# Editing a nanobody against an IPT/TIG domain protein

The target is an IPT/TIG domain-containing protein from Candidatus Nitrosotalea sp. TS, possibly just one domain of it. The binding site is mostly beta strand, with an adjoining loop.

Target sequence: MTIQLDKSPPIYSTGSLVQISGTGAGQQVGVIISILASNSTLVTLDIQSTNRGDYSTEWLVPTSFSTGSYTVQVKTIVGTITTPITIQ

Starting nanobody: QVQLVESGGGSVQAGGSLRLSCAASGRTSDIYQIAWFRQAPGKERENVAVIDFEGGTPYYAESVKGRFTISRDNAKNTVYLQMNSLKPEDTAVYYCAATVILGRTSGNLKARLYWGQGTQVTVSS

A model of the two together, with the target as the first chain:
């Protein structure tokens, strides 16, 4: 299972759109995408994977979202993967 | 569920103005933010402006700062994009998008992004 953000390095401003995608999630399964601060879940997106096991969604960063380092977590029946994201 | 309908698009000469509307219906009390995006032919969709319903300063893309203003009318569940000093490069299909809160637990916001169908804006020289 993979995870990809549309920017490298993954640095976003408040108000910007973050594109989150990946592969190997399992066919037509639930995909839970979370934005984590340390050990707290701040935002959860709930989508479904394709019949090829791909997933893609977008997160619009609130204009009042606190700047800092966060973790994007993707969780499916196949497993869990994370990647860092920075909001500045 | 939330439905979004854009209106106010059309053709205008460079230097002119248009006002786009994004009318929300359905469970509108759960809307957290509304944004305008645009997509020109052969280009990727880009963010234009964002307004958060819980306050804060609206976001504007650098290419539209000082020319476009996003505003909100809570009584009508409508968000507007006032577009002034229009340029040919502003030609695009404009979409509104809304983040809807589906649930809250211990500081976690369960959210979903909804998109409208788009409205065409054409700016001629």
């Amino acid at each position: 299972m993979t995870i990809q953000l549309d920017k490298s390095p993954p640095i976003y401003s408040t108000g910007s759109l973050v594109q989150i995608s990946g592969t190997g999630a399992g066919q037509q399964v639930g995909v839970i995408i979370s934005i984590l601060a340390s050990n707290s879940t701040l935002v959860t997106l709930d989508i479904q994977s394709t019949n090829r096991g791909d997933y893609s969604t977008e997160w619009l960063v609130p204009t009042s979202f606190s700047t800092g380092s966060y973790t994007v977590q993707v969780k499916t029946i196949v497993g869990t993967i994370t990647t860092p994201i920075t909001i500045q | 569920q939330v439905q979004l309908v854009e209106s106010g698009g059309g053709s205008v000469q460079a230097g002119g103005s248009l006002r786009l509307s994004c009318a929300a219906s359905g469970r509108t009390s759960d809307i957290y933010q509304i944004a305008w995006f645009r997509q020109a032919p052969g280009k990727e969709r880009e963010n234009v402006a964002v307004i958060d319903f819980e306050g804060g300063t609206p976001y504007y893309a650098e290419s539209v700062k000082g020319r476009f203003t996003i505003s909100r009318d809570n009584a009508k569940n409508t968000v507007y994009l006032q577009m002034n000093s229009l340029k040919p490069e502003d030609t695009a299909v404009y979409y509104c998008a809304a983040t809807v809160i589906l649930g809250r637990t211990s500081g976690n916001l369960k959210a979903r992004l909804y998109w409208g169908q788009g409205t065409q804006v054409t700016v001629s020289s």

Structures and outcomes here are all computed, so read every effect on binding as a prediction. Numbering runs sequentially along each chain, without an antibody scheme.

Initially, the nanobody's CDR3 pairs backbone to backbone with target Leu42 and Thr44. CDR1 and CDR2 meet the target's Leu60 to Ser64 stretch, while the framework reaches target Gly15 and Leu17. Each round edits the baseline, the best design so far.

## Round 1: Arg112Lys

What does swapping one positive residue for another do in CDR3?

Result: The predicted effect is positive, and Lys112 joins the baseline. Neither side chain keeps a steady hold on the target, but nearby binder Lys110 now rests against target Asp46. The benefit may therefore be indirect.

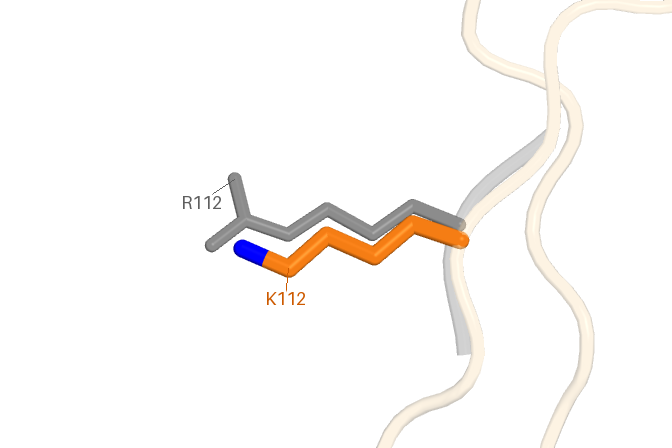
Arg112Lys, with no target residue near enough to draw; close-ups show old side chains in gray, new ones in orange and target residues in blue. The close-ups each come from a single predicted structure, whose polar contacts are dashed; some don't hold up in repeat predictions, and the text doesn't count them.

## Round 2: Val50Gln

How does a longer, polar side chain fare in CDR2?

Result: It scores above the baseline and is kept. Valine touches target Gly15, Leu60 and Thr63. Glutamine gives up Gly15, retains the others and hydrogen-bonds to the target's Val61 backbone, which valine's hydrocarbon side chain cannot do. Binder Gln33 also gains a bond to the Leu60 backbone. These polar links plausibly explain the gain.

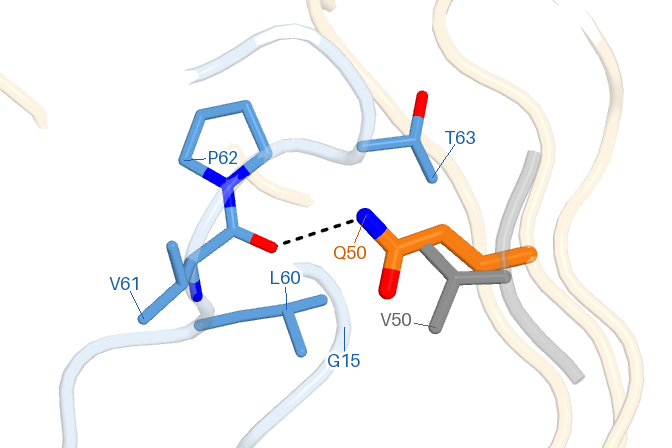
Val50Gln with target Gly15, Leu60, Val61, Pro62 and Thr63.

## Round 3: Thr99Ser

What happens when this CDR3 residue loses a methyl group?

Result: The predicted effect is negative, so Thr99 stays. Both residues only graze target Leu60. Binder Leu113 gains contact with Leu60, while binder Tyr32 loses target Pro62. The methyl may help position neighboring loops, though the contacts give no clear cause.

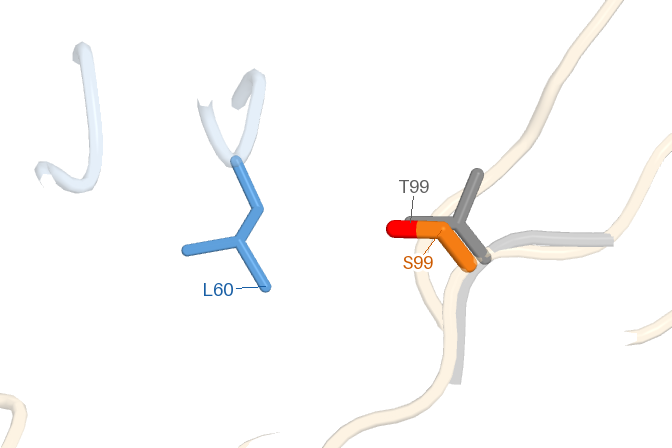
Thr99Ser beside target Leu60.

## Round 4: Leu113His

Can a polar ring stand in for leucine late in CDR3?

Result: The variant scores far below the baseline and is dropped. Leucine lies against target Glu58, whereas the histidine design has no reliably modeled placement. A rigid ring may fit poorly where a branched, nonpolar side chain sits.

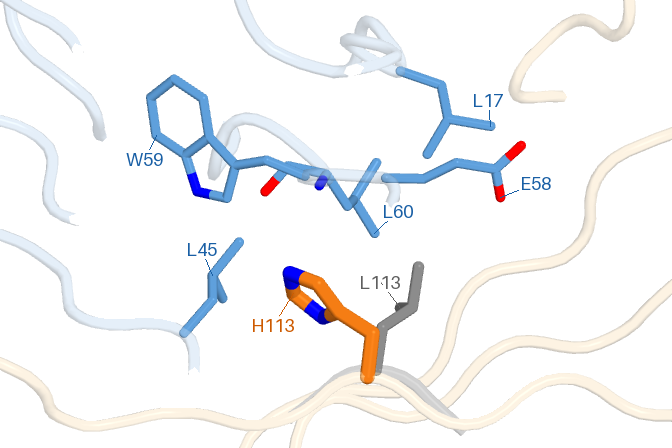
Leu113His with target Leu17, Leu45, Glu58, Trp59 and Leu60.

## Round 5: Gln33Asp

What does a shorter, acidic residue do in CDR1?

Result: The predicted effect is positive, and Asp33 carries forward. Glutamine touches target Leu60 and bonds to its backbone; aspartate instead meets target Pro62 and bonds to the Thr63 backbone. Binder Asp52 gives up its packing and backbone bond at Thr63, while binder Leu113 settles against Leu60. A shorter polar group seems to suit this loop.

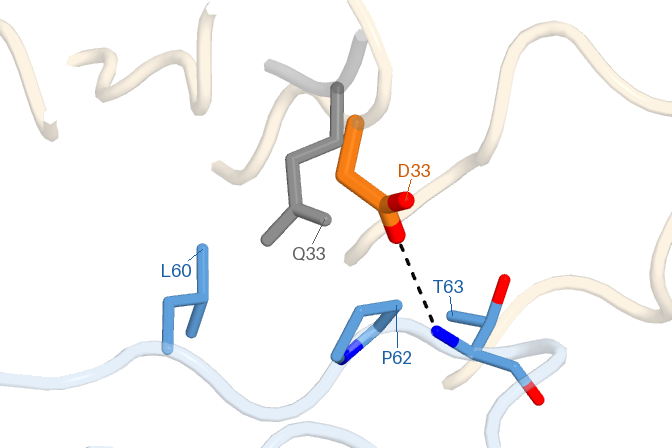
Gln33Asp with target Leu60, Pro62 and Thr63.

## Round 6: Ala35Leu

How does extra bulk fare at the end of CDR1?

Result: The predicted effect is strongly negative, and Ala35 remains. Alanine just brushes target Leu60, and the leucine variant cannot be placed with confidence. There is probably too little room for the larger side chain.

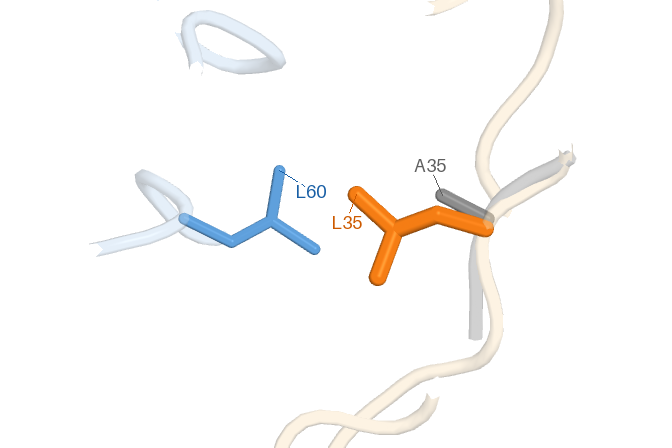
Ala35Leu, overlaid on the earlier design's pose, beside target Leu60.

## Round 7: Gly107Asn

Does giving this CDR3 glycine a side chain matter?

Result: The variant scores about level with the baseline, which keeps Gly107. Either residue only skims target Thr41 and Leu42, and the added amide finds no steady partner.

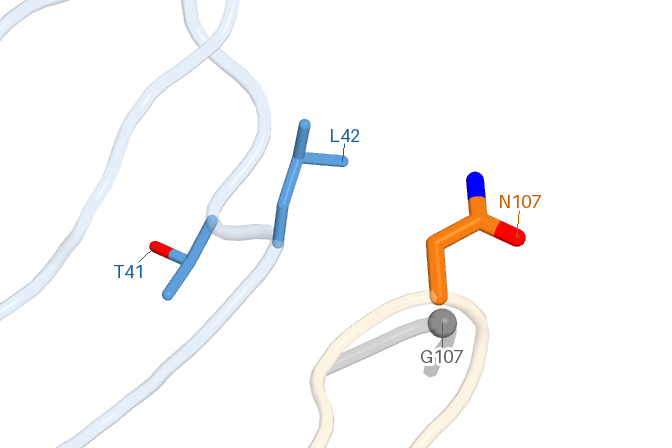
Gly107Asn near target Thr41 and Leu42.

## Round 8: Leu113Tyr

What about a large aromatic residue at this CDR3 position?

Result: Tyrosine scores far below the baseline and is discarded. Leucine now nestles against target Leu60, a natural hydrophobic pairing, while the tyrosine design yields no trustworthy binding arrangement. Together with histidine, this suggests that rings fit the space badly.

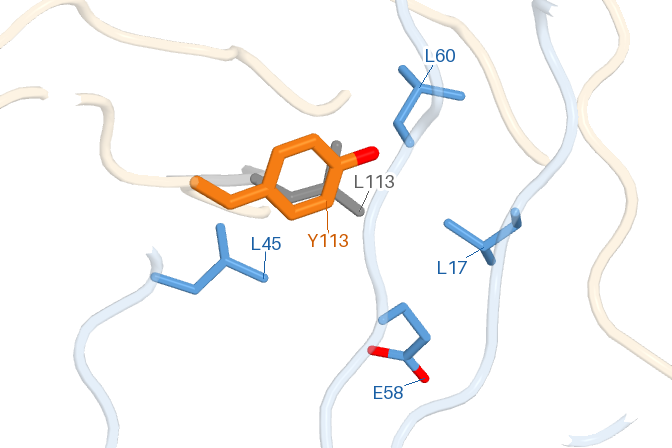
Leu113Tyr with target Leu17, Leu45, Glu58 and Leu60.

## Round 9: Asp52Thr

How does a neutral, branched residue compare with aspartate in CDR2?

Result: The predicted effect is negative, so Asp52 stays. Aspartate hydrogen-bonds to target Thr63 and Ser64; threonine bonds only to Thr63, including its backbone. Meanwhile, binder Asp33 loses target Pro62 and the Thr63 backbone. Threonine may be displacing a useful neighbor.

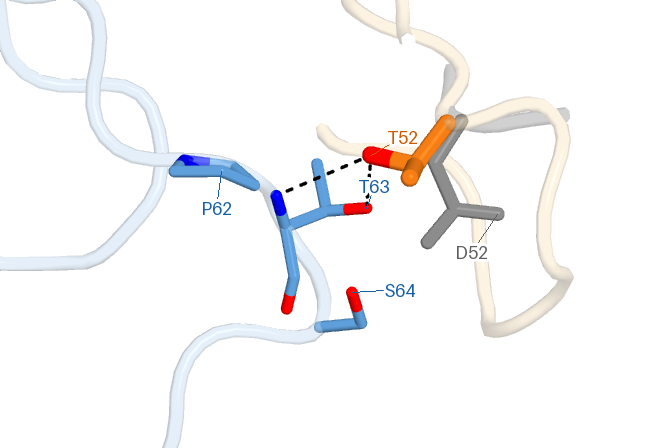
Asp52Thr with target Pro62, Thr63 and Ser64.

## Round 10: Asp33Thr

What follows from the same swap in CDR1?

Result: The predicted effect is neutral, and Asp33 is retained. Threonine leans on target Leu60 instead of engaging Pro62 and the Thr63 backbone, and binder Asp52 takes over those contacts. The two positions appear able to share this job, so a charge at 33 looks optional.

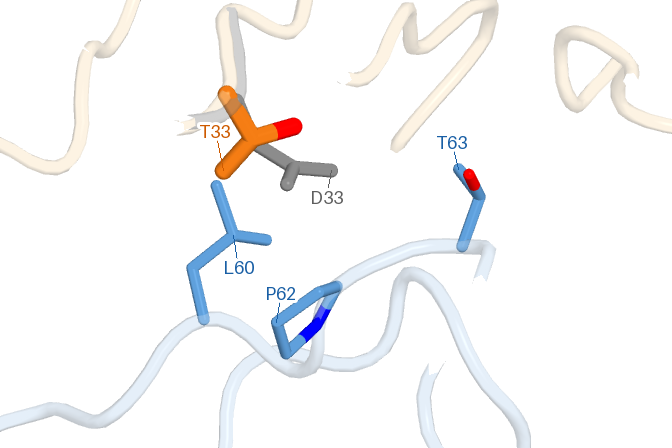
Asp33Thr with target Leu60, Pro62 and Thr63.

## Round 11: Gln50Gly

What happens if this CDR2 side chain is removed?

Result: The design scores far below the baseline, leaving Gln50 in place. Glutamine fits against target Leu60 and Thr63 and bonds to the Val61 backbone. Glycine has no side chain to do either, which may be why its complex cannot be modeled confidently.

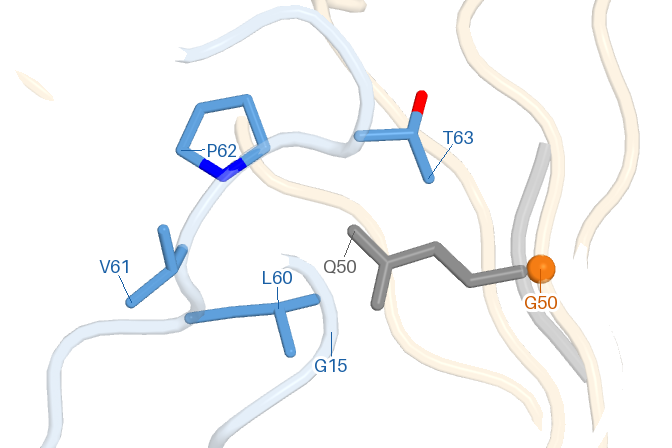
Gln50Gly, overlaid on the earlier design's pose, with target Gly15 and Leu60 through Thr63.

## Round 12: Tyr32Asp and Ile34Val

How do two smaller side chains fare together in CDR1?

Result: The pair scores above the baseline, and both edits are adopted. Tyr32 touches target Pro62 and bonds to Ser64, while Asp32 makes no lasting contact, and neither residue at 34 does. A hydrogen bond to target Thr63 passes from binder Asp52 to Asp33. The loop may seat Asp33 better, but neither edit can be credited alone.

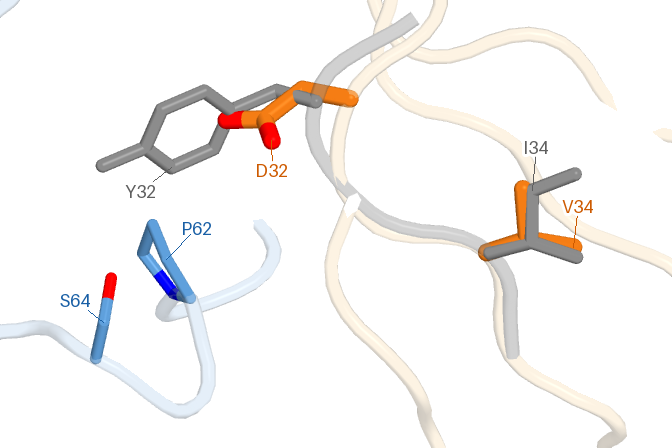
Tyr32Asp and Ile34Val with target Pro62 and Ser64.

## Round 13: Tyr59Trp and Ala111Asp

What comes of a larger ring in CDR2 plus an acid in CDR3?

Result: The predicted effect is negative, and neither edit is kept. Binder Trp59 grazes target Thr63, as tyrosine does, and also Thr14. Asp111 preserves alanine's backbone pairing with target Thr44 and adds contact with Val43, a nonpolar neighbor for a charge. Binder Arg45 loses its salt bridge to target Glu58. That loss may matter, but either edit could be responsible.

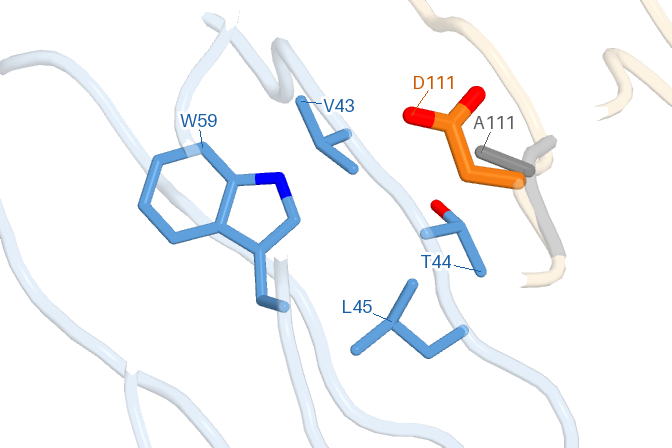
Ala111Asp, one of the two edits, with target Val43, Thr44, Leu45 and Trp59.

## Round 14: Ala111Tyr

How does an aromatic residue do at that CDR3 position?

Result: It scores below the baseline, so Ala111 remains. Tyrosine also keeps the backbone bond to target Thr44 and reaches Val43. No lost contact explains the decline, though extra bulk may strain the strand pairing.

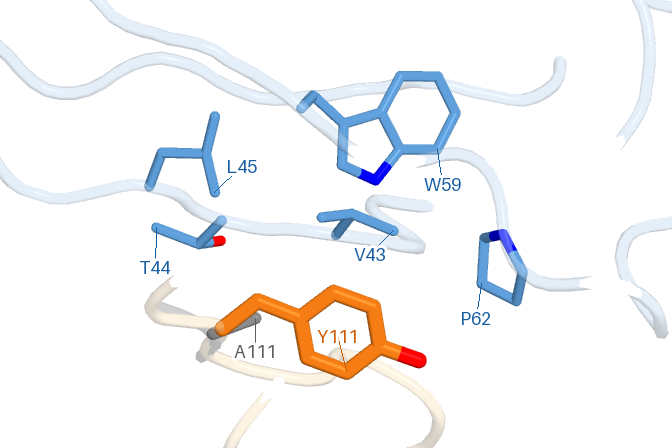
Ala111Tyr with target Val43, Thr44, Leu45, Trp59 and Pro62.

## Round 15: Gly107Asn

Does this CDR3 edit behave differently now that CDR1 has changed?

Result: The predicted effect is again neutral, and glycine stays. Both residues remain on the fringe of target Thr41 and Leu42, so this side chain seems to contribute little.

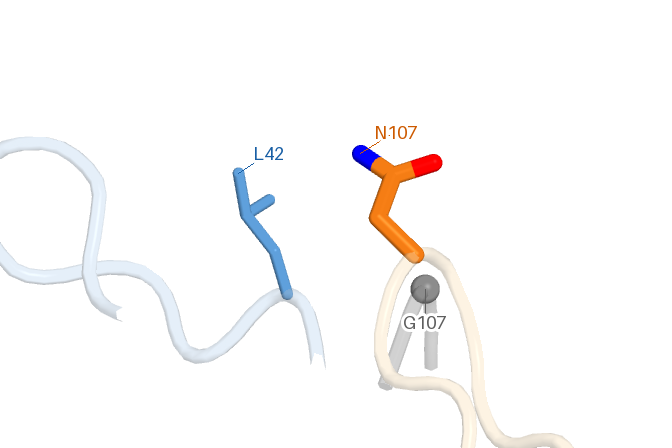
Gly107Asn near target Leu42.

## Round 16: Asp52Ser

What does a small hydroxyl side chain do here in CDR2?

Result: Serine scores roughly even with the baseline and is not adopted. By now Asp52 only brushes target Thr63 and Ser64, and serine brushes just Thr63. With binder Asp33 holding that loop, there is probably little to lose.

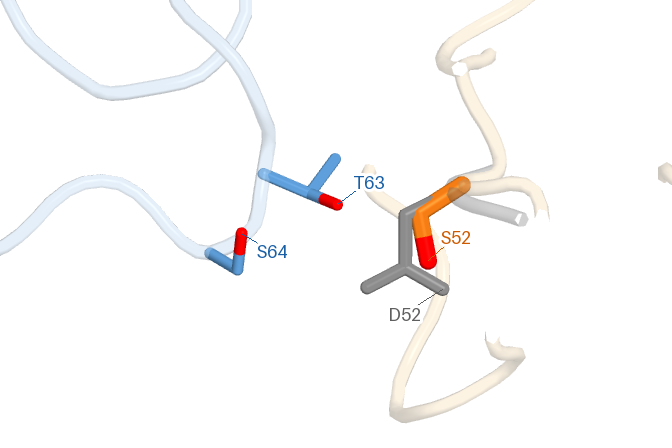
Asp52Ser with target Thr63 and Ser64.

## Round 17: Gln50Val

What happens when the original valine returns to CDR2?

Result: The predicted effect is strongly negative, and Gln50 stays. Valine regains target Gly15 and keeps Thr63, but loses Leu60 and the Val61 backbone bond. Binder Asp33 also loses a bond to Thr63, and binder Leu113's new contact with target Glu58 does not appear to compensate. Glutamine seems to support the surrounding network.

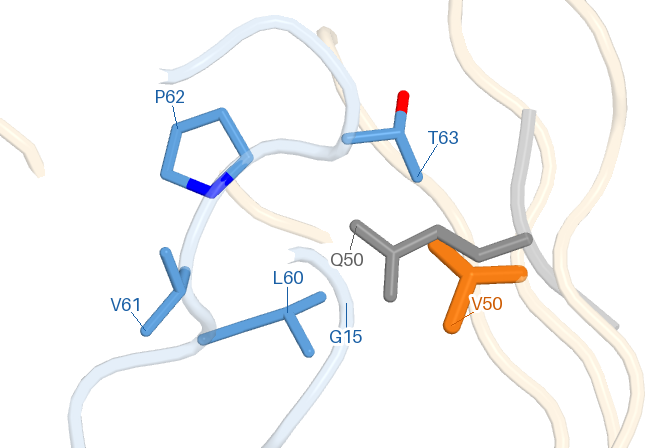
Gln50Val with target Gly15, Leu60, Val61, Pro62 and Thr63.

## The final design

The best design comes from round 12 and carries Tyr32Asp, Gln33Asp, Ile34Val, Val50Gln and Arg112Lys. It scores far above the start, with a confidently predicted interface.

Final sequence: QVQLVESGGGSVQAGGSLRLSCAASGRTSDIDDVAWFRQAPGKERENVAQIDFEGGTPYYAESVKGRFTISRDNAKNTVYLQMNSLKPEDTAVYYCAATVILGRTSGNLKAKLYWGQGTQVTVSS

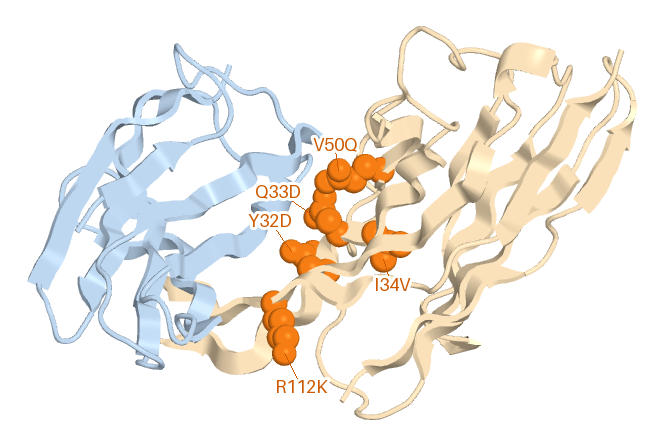
The final complex, with the target pale blue, the binder pale orange and side chains that differ from the start as orange spheres.

## What this target wants

At the target's Leu60 to Thr63 stretch, the predictions favor polar side chains that reach the backbone. Binder Gln50 has the strongest support, combining packing with a bond to Val61. Position 33 suits a short polar residue, either aspartate or threonine. Around target Leu60, the models prefer nonpolar Leu113, small Ala35 and Thr99 over the replacements tried.

Binder Asn108, Leu109 and Ala111 hold the target strand around Thr44, largely through backbone bonds, and alanine is the preferred residue tried at 111. Binder Phe37 and Trp115 cover target Leu17, and Asn47 bonds to the Gly15 backbone. Binder Arg45 and Lys110 supply positive charges for target Glu58 and Asp46. Apart from 111, these positions go unedited, so their roles rest on the modeled structure alone.

The predictions argue against rings at binder position 113, added bulk at 35 or 111, glycine or valine at 50, serine at 99 and threonine at 52. They are indifferent to asparagine at 107 and, with the final CDR1, serine at 52.